# Mutating a minibinder against a Drosophila willistoni protein

The target is a single domain-containing protein from the fly Drosophila willistoni, possibly just one domain of it. The site is a surface of beta strands that mixes aliphatic and aromatic side chains with glycines and a few polar groups.

Target sequence: MAEINYEIFADSDYPNQCVLRTPERGVNVVIDNGQSRRHPSKCSEIVCGRNGWALVYSCNPRSPPDGCEFTDYINFNASYPKCCKRALKCNDVKSNDS

Starting binder, 93 residues: GQDANLKAGKINFLGIEVDGAEAAAELRRMFRQFKNLSKKDKKIWMKILRKIRKAKSAKDMIKIFKKYKKKAGSKKLRDFLDNLIFALERAEQ

Folding the sequences together gives this model.
Amino acid sequence: MAEINYEIFADSDYPNQCVLRTPERGVNVVIDNGQSRRHPSKCSEIVCGRNGWALVYSCNPRSPPDGCEFTDYINFNASYPKCCKRALKCNDVKSNDS
Amino acid sequence: GQDANLKAGKINFLGIEVDGAEAAAELRRMFRQFKNLSKKDKKIWMKILRKIRKAKSAKDMIKIFKKYKKKAGSKKLRDFLDNLIFALERAEQ
């Protein structure tokens, strides 16, 4: 099940839009009310509503199987939720790419 | 649109498969402005949650949100309800 949060991305220079900023670029992404975009730095989708508020869809938080640990994302740059898959490193298993 | 693989008693709520009780729990978790609401609007919010717990479809939820949006006094609550309506109607495409 996806994790959904309700977050504010308002910016006075961009009325009724959702604005994501990074320290490196200032304004990184501007999303119109009624549109959605992939988050620029997370495996997440932002559905922009009114007045800069958005529904933010994120990967389902889950634990790895017993004896395994999650490592890197398999395809981080894919669209949400395809970017949610992570590689596993397991104790008694030769390396795999699942 | 509705997910053709929905189990009985479940609703496609914002892309997640839940019953009304689960949907109400998600709404309570998502709306972090509850403590800033007036006493009147807190009562409206709790009534919305009670109605959503009994909802049987996304269309039922949309009707509930529209009804109580008209009664809500707080812009923050009205905006949240509008954004839920928008997202649910988008999913009904």

Nothing here has been tested at the bench: all structures and binding outcomes are computed.

Initially, binder L14 and I16 cover target I4, helix 1 lies against target I4, N5 and W53, and helix 4 reaches target Y6, G34, S36, G49 and R50. Each round mutates the baseline, meaning the best binder so far. Target residues are always labelled as such.

## Round 1: G20P

G20, in helix 1, has no lasting contact with the target. In the model, G20P appears to improve binding, so it enters the baseline.

P20 makes no steady contact either, though nearby V18 now rests on target M1. Proline restricts the backbone far more than glycine, so it may help organize this stretch.

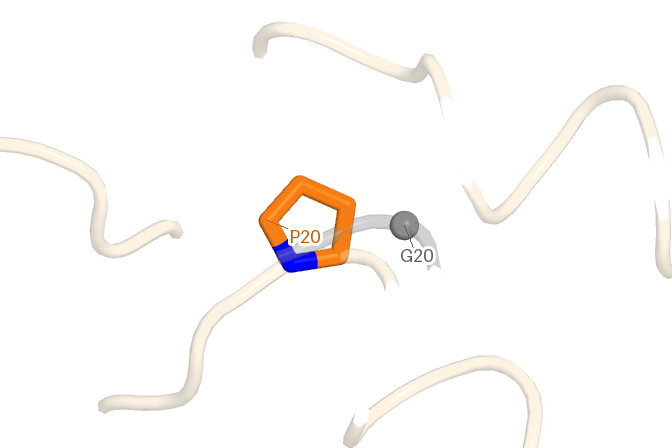
G20P, with the old residue in gray and the new in orange; target residues, blue in the close-ups, are too distant to appear here. The close-ups each come from a single predicted structure, whose polar contacts are dashed; the discussion ignores those that don't recur across predictions.

## Round 2: M30L, F80M and I85A

M30 in helix 1 touches target I4. In helix 4, F80 touches target Y6, while I85 has no steady partner there. Once these mutations are made, the binder is predicted to grip much more loosely, and the baseline stands.

L30 reaches target I4, N5 and L55, and M80 keeps target Y6, but I16 loses target M1 and A2. The interface may be shifting unfavorably, though this round cannot single out a cause.

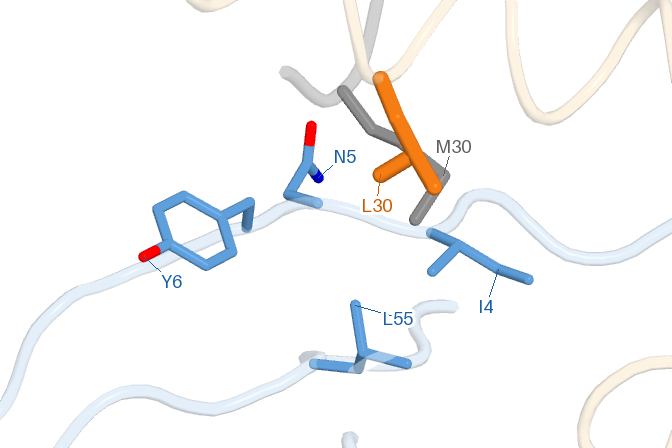
M30L beside target I4, N5, Y6 and L55.

## Round 3: E26I, F34Q and F86W

E26 in helix 1 grazes target I4, loop residue F34 has no steady contact, and F86 in helix 4 lies on target G34. Carrying these mutations, the modelled complex appears far more stable, and all three join G20P in the baseline.

W86 spreads across target G34, V47, C48 and G49, while I26 and Q34 only brush target I4 and Y6, respectively. F80 and N83 gain target W53, and M30 moves from target I4 to Y6. Glycines leave backbone exposed for a broad ring to lie on, making tryptophan a plausible contributor, but its effect is not isolated.

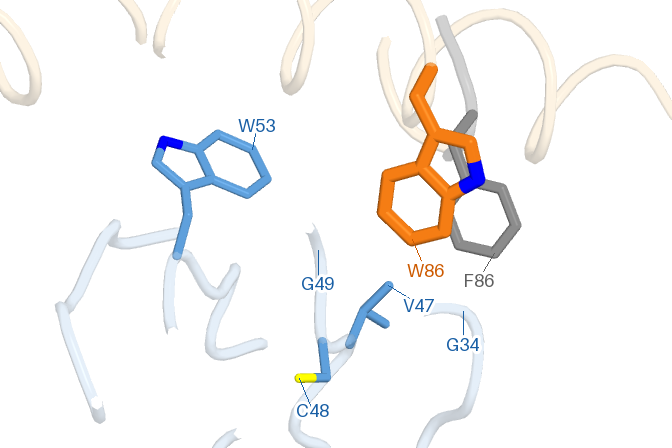
F86W beside target G34, V47, C48, G49 and W53.

## Round 4: I26F, F80E and W86S

I26 brushes target I4, F80 sits against target Y6 and W53, and W86 covers the glycine-rich patch. This combination sharply weakens predicted affinity and is dropped.

The variant cannot be placed reliably, so its contacts are unknown. Replacing interface rings with a carboxylate and a small hydroxyl probably removes important nonpolar packing.

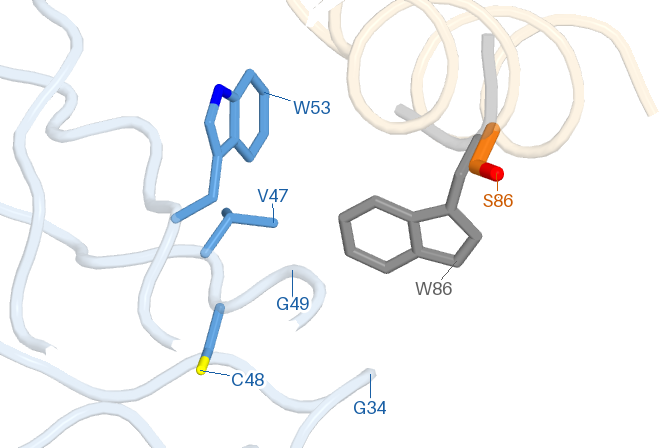
W86S, overlaid on the earlier design's pose, near target G34, V47, C48, G49 and W53.

## Round 5: A87L

A87, in helix 4, is just within reach of target W53 and L55. By prediction, the A87L variant should bind much less tightly than the baseline, so alanine stays.

L87 presses against target V47, W53 and L55, but W86 loses target V47 and C48, and R90 loses its hydrogen bond to target S36. The added bulk seems to displace its neighbors from their partners.

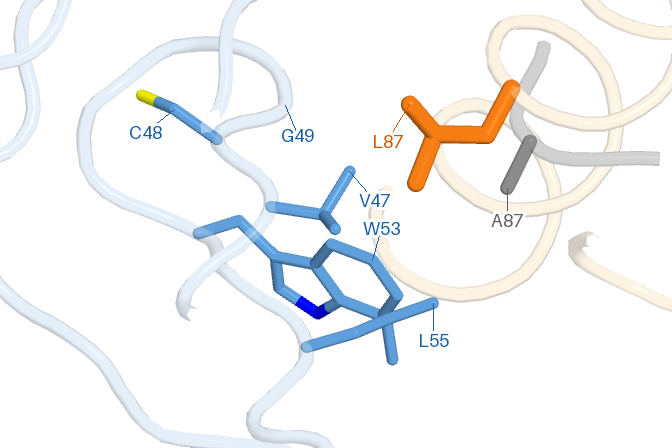
A87L beside target V47, C48, G49, W53 and L55.

## Round 6: I16L, F80M and A87L

I16, in strand 2, touches target I4, F80 meets target Y6 and W53, and A87 skims target W53 and L55. When these mutations are introduced, computed binding declines steeply, and none is kept.

L16 only grazes target I4, M80 loses target W53, and L87 meets target L55. Q33 also lets go of target Y6. A87L is costly alone and may explain much of this.

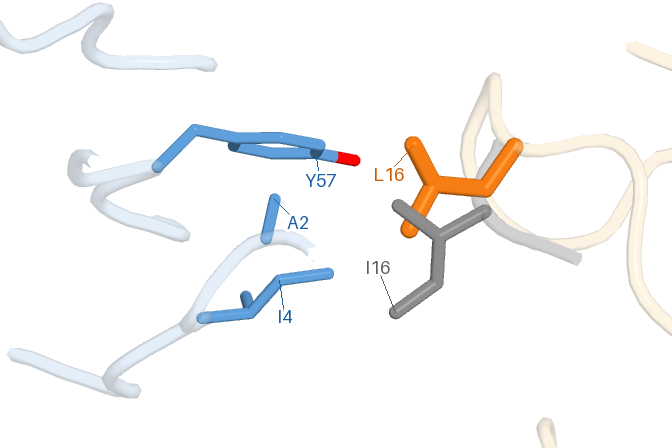
I16L beside target A2, I4 and Y57.

## Round 7: L14F, Q33Y and L84Y

Loop residue L14 nestles against target I4 and L55, with a backbone hydrogen bond to target Y57. Q33 in helix 1 touches target Y6 and hydrogen-bonds to its backbone, and L84 in helix 4 touches target W53. The trio appears to impair modelled binding severely and is discarded.

No dependable pose emerges. Each replacement is a larger aromatic residue, so crowding is a reasonable guess.

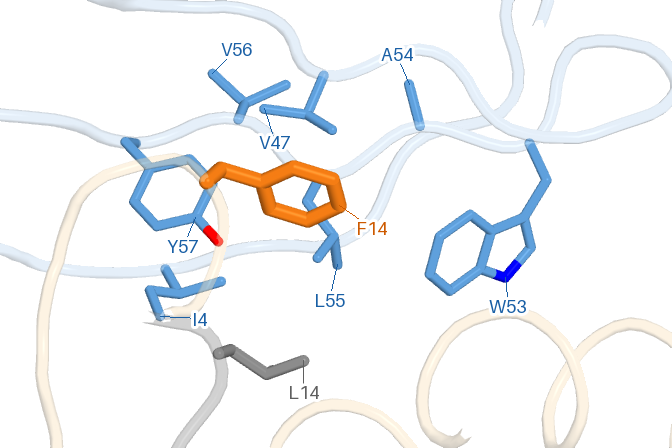
L14F, overlaid on the earlier design's pose, among target residues including I4, L55 and Y57.

## Round 8: M30L

In the current baseline, M30 leans on target Y6. Once M30L is made, the binder is expected to hold the target far more loosely, so methionine remains.

L30 touches target N5, Y6 and L55, and D82 gains a salt bridge to target R50, yet L84 loses target W53. Branched leucine may fit less easily than flexible methionine, which would also be consistent with round 2.

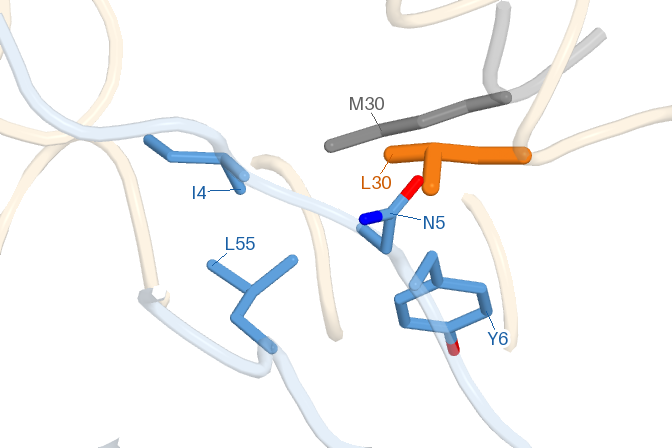
M30L with target I4, N5, Y6 and L55.

## Round 9: I16T, F80P and L84Y

I16 contacts target I4, F80 contacts target Y6, and both F80 and L84 meet target W53. With these mutations, the predicted complex looks much less stable, and the baseline is retained.

The binder's position is too uncertain to read contacts. Proline could disrupt helix 4, threonine offers less nonpolar surface, and tyrosine may be too large.

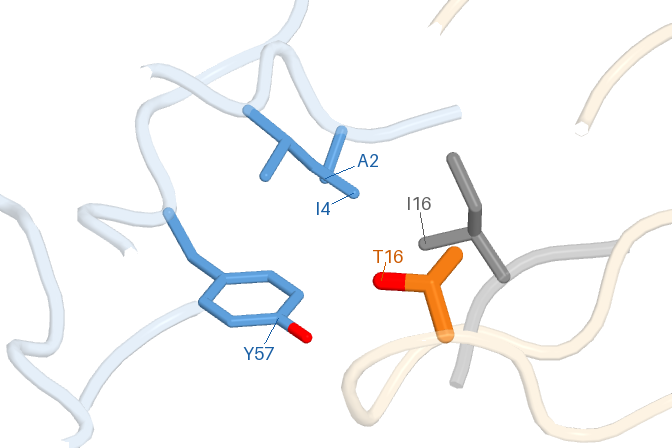
I16T beside target A2, I4 and Y57.

## Round 10: F80M

The F80 ring lies against target Y6 and W53. On its own, F80M greatly weakens predicted affinity and is rejected.

M80 keeps target Y6 but not W53. L84 also loses target W53, and Q33 loses its hydrogen bond to the target Y6 backbone. A rigid ring probably holds this aromatic cluster together better than a flexible chain does.

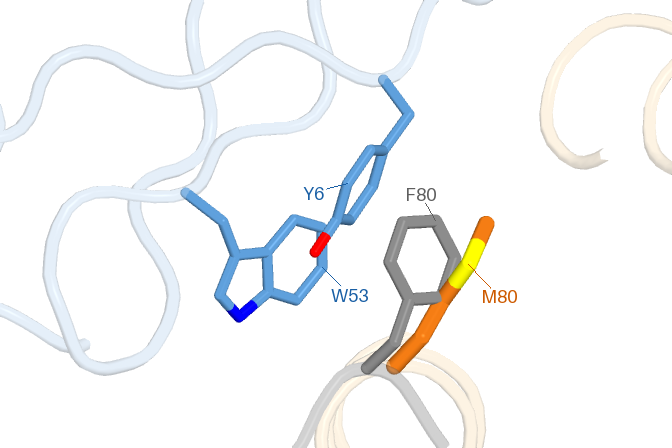
F80M beside target Y6 and W53.

## Round 11: I16L, N83D and R90M

I16 touches target I4. In helix 4, N83 hydrogen-bonds to the target R50 backbone and touches target W53, while R90 hydrogen-bonds to target S36 and touches target V47. The model says this variant should bind far less tightly, so it is set aside.

L16 contacts target A2, I4 and Y57, D83 forms a salt bridge with target R50, and M90 meets target G34. However, the N83 and R90 hydrogen bonds are gone, F80 loses target W53, and W86 loses target V47. Those losses may outweigh the new charge pair.

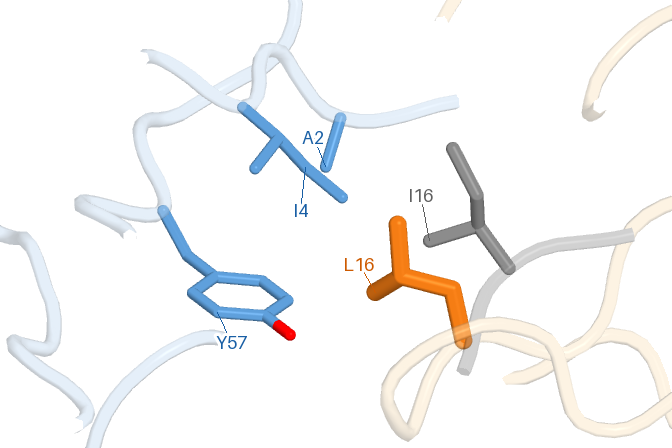
I16L with target A2, I4 and Y57.

## Round 12: D3N

D3 sits in a loop near the binder's N terminus, without steady target contact. When D3N is introduced, predicted binding holds about steady, and the baseline is unchanged.

N3 also stays off the target, so this charge probably matters little to the interface.

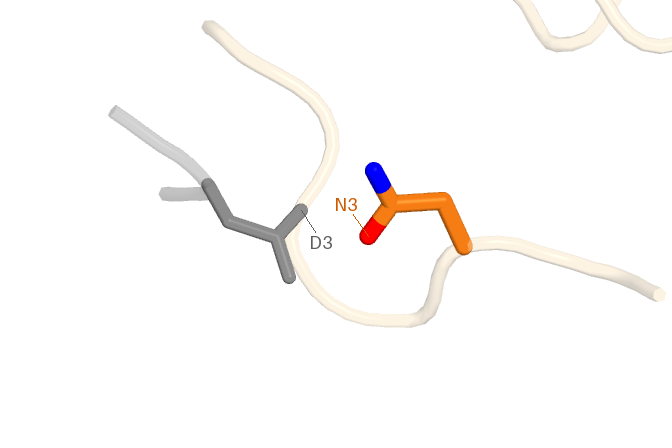
D3N, with the old binder overlaid on the new pose and no target residue near enough to draw.

## Round 13: D79I

D79, in helix 4, has no persistent target contact in this baseline. D79I appears to have essentially no effect on computed binding and is not adopted.

I79 brushes target R50 and N51. D82 gains a salt bridge to target R50, while Q33 loses its hydrogen bond to target Y6. These changes may cancel or simply be minor.

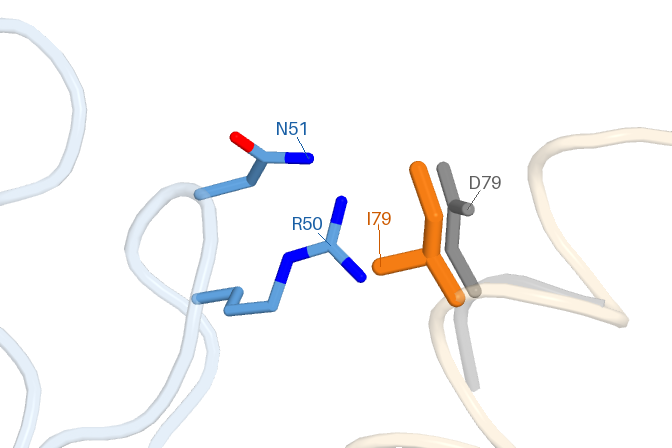
D79I beside target R50 and N51.

## Round 14: L14W, Q33V and W86Y

L14 engages target I4, L55 and Y57, Q33 holds target Y6, and W86 covers target G34 and V47 through G49. With these mutations made, the predicted grip is far looser, so the baseline stands.

There is no trustworthy pose to inspect. Tryptophan may overfill position 14, valine cannot make glutamine's side-chain hydrogen bond, and tyrosine covers less surface than tryptophan. Any of these could contribute.

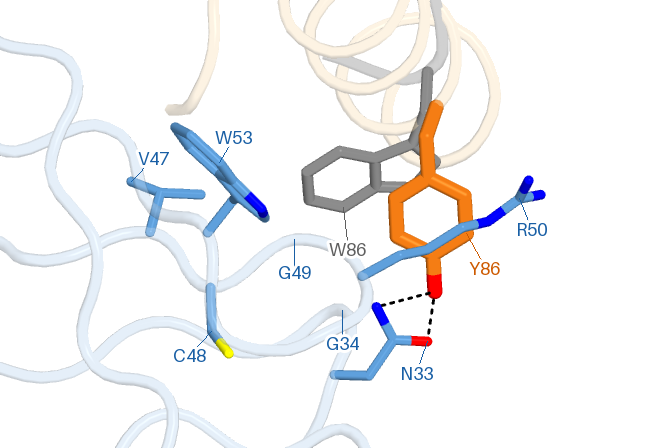
W86Y near target residues including G34, V47, C48 and G49.

## Round 15: N83W

N83 pairs a hydrogen bond to the target R50 backbone with packing against target W53. Carrying N83W, the modelled complex appears much less stable, so asparagine stays.

W83 touches target G49, W53, A54 and L55, but the hydrogen bond disappears, F80 loses target Y6, and L84 loses target W53. As with A87L, a bigger residue seems to gain contact at its neighbors' expense.

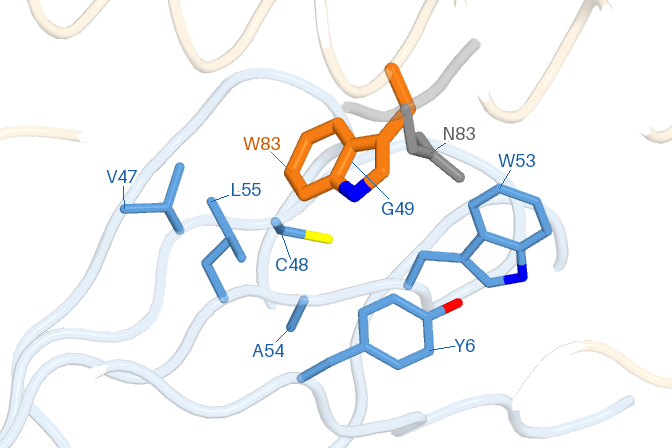
N83W among target residues including Y6, G49, W53, A54 and L55.

## Round 16: D82E

D82, in helix 4, makes only glancing contact with target R50. D82E leaves predicted affinity about where it is and is not carried forward.

The longer E82 forms a salt bridge with target R50. Such pairs often yield little because both charges are already well solvated, which may apply here.

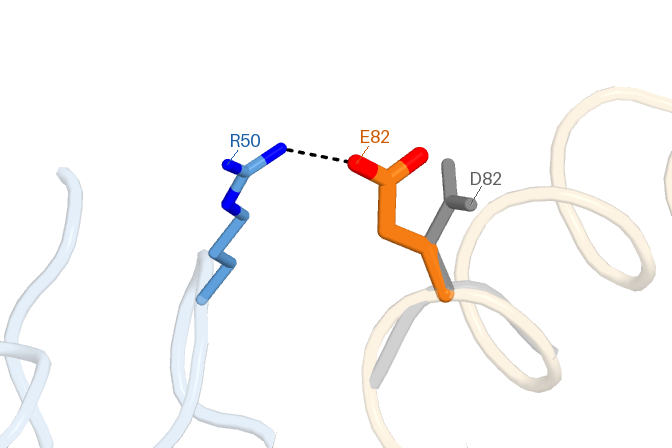
D82E beside target R50.

## Round 17: L14N

L14 rests its side chain on target I4 and L55, alongside the backbone hydrogen bond to target Y57. The L14N variant is expected to bind much less tightly, and leucine is retained.

The model finds no convincing placement. Asparagine is close to leucine in size but polar, which suggests that this position needs hydrophobic packing.

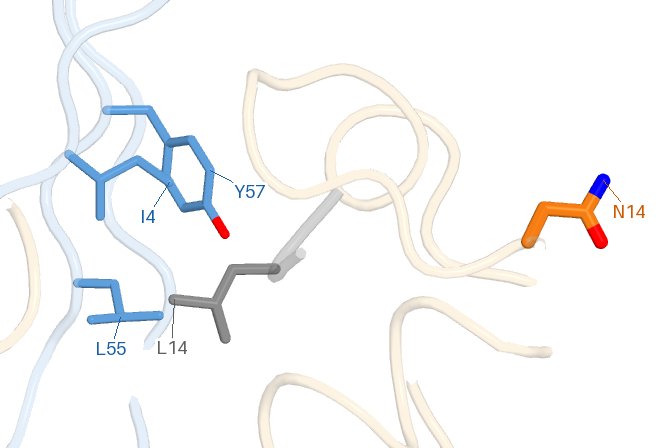
L14N, overlaid on the earlier design's pose, near target I4, L55 and Y57.

## Round 18: Q34R, F80W and R90W

Q34 skims target Y6, F80 contacts target Y6 and W53, and R90 engages target S36 and V47. When these mutations go in, predicted binding falls sharply, and they are dropped.

W80 keeps its aromatic partners, and W90 keeps target V47 without the hydrogen bond to target S36. R34 has no steady contact, and Q33 loses target Y6. The missing hydrogen bonds may matter, but the mutations' effects cannot be separated.

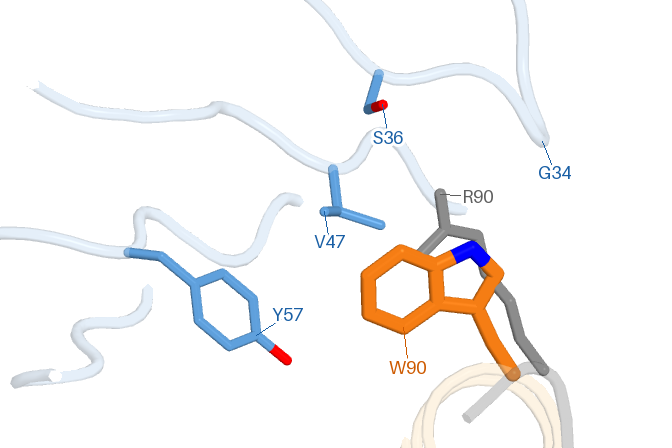
R90W beside target G34, S36, V47 and Y57.

## The resulting design

The best design is the round 3 baseline, carrying G20P, E26I, F34Q and F86W. It is predicted to bind far better than the start, with a confidently modelled interface.

Final sequence: GQDANLKAGKINFLGIEVDPAEAAAILRRMFRQQKNLSKKDKKIWMKILRKIRKAKSAKDMIKIFKKYKKKAGSKKLRDFLDNLIWALERAEQ

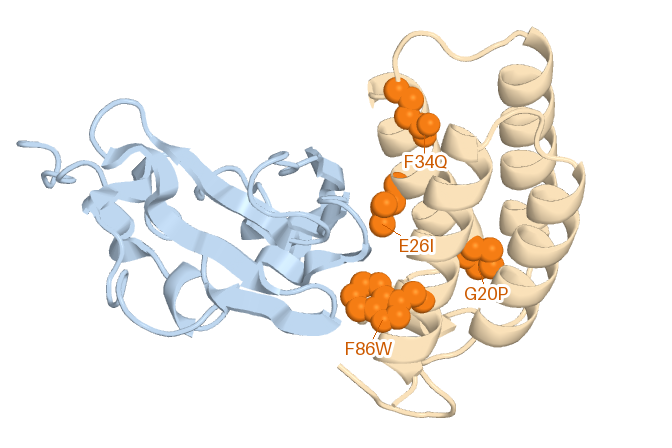
The whole final complex, with the target pale blue, the binder pale orange and side chains that differ from the start as orange spheres.

## What this target wants from a binder

The predictions favor a medium-sized hydrophobic L14 against target I4 and L55, a flexible M30 at target Y6, an aromatic F80 against target Y6 and W53, a compact, hydrogen-bonding N83 and a small A87. Single mutations support each of these, as well as proline at position 20, outside the interface.

On the less direct evidence of combined mutations, they also favor a broad W86 ring over the target's glycine-rich patch (introduced with I26 and Q34), I16 on target I4, and hydrogen bonds from Q33 to the target Y6 backbone and from R90 to target S36.

Positions 3, 79 and 82 tolerate the mutations tried, and a salt bridge to target R50 brings no evident predicted gain. The predictions argue against a polar residue at 14, leucine at 30, losing the ring at 80, and bulk at 83 or 87, where new contacts come with the loss of existing ones.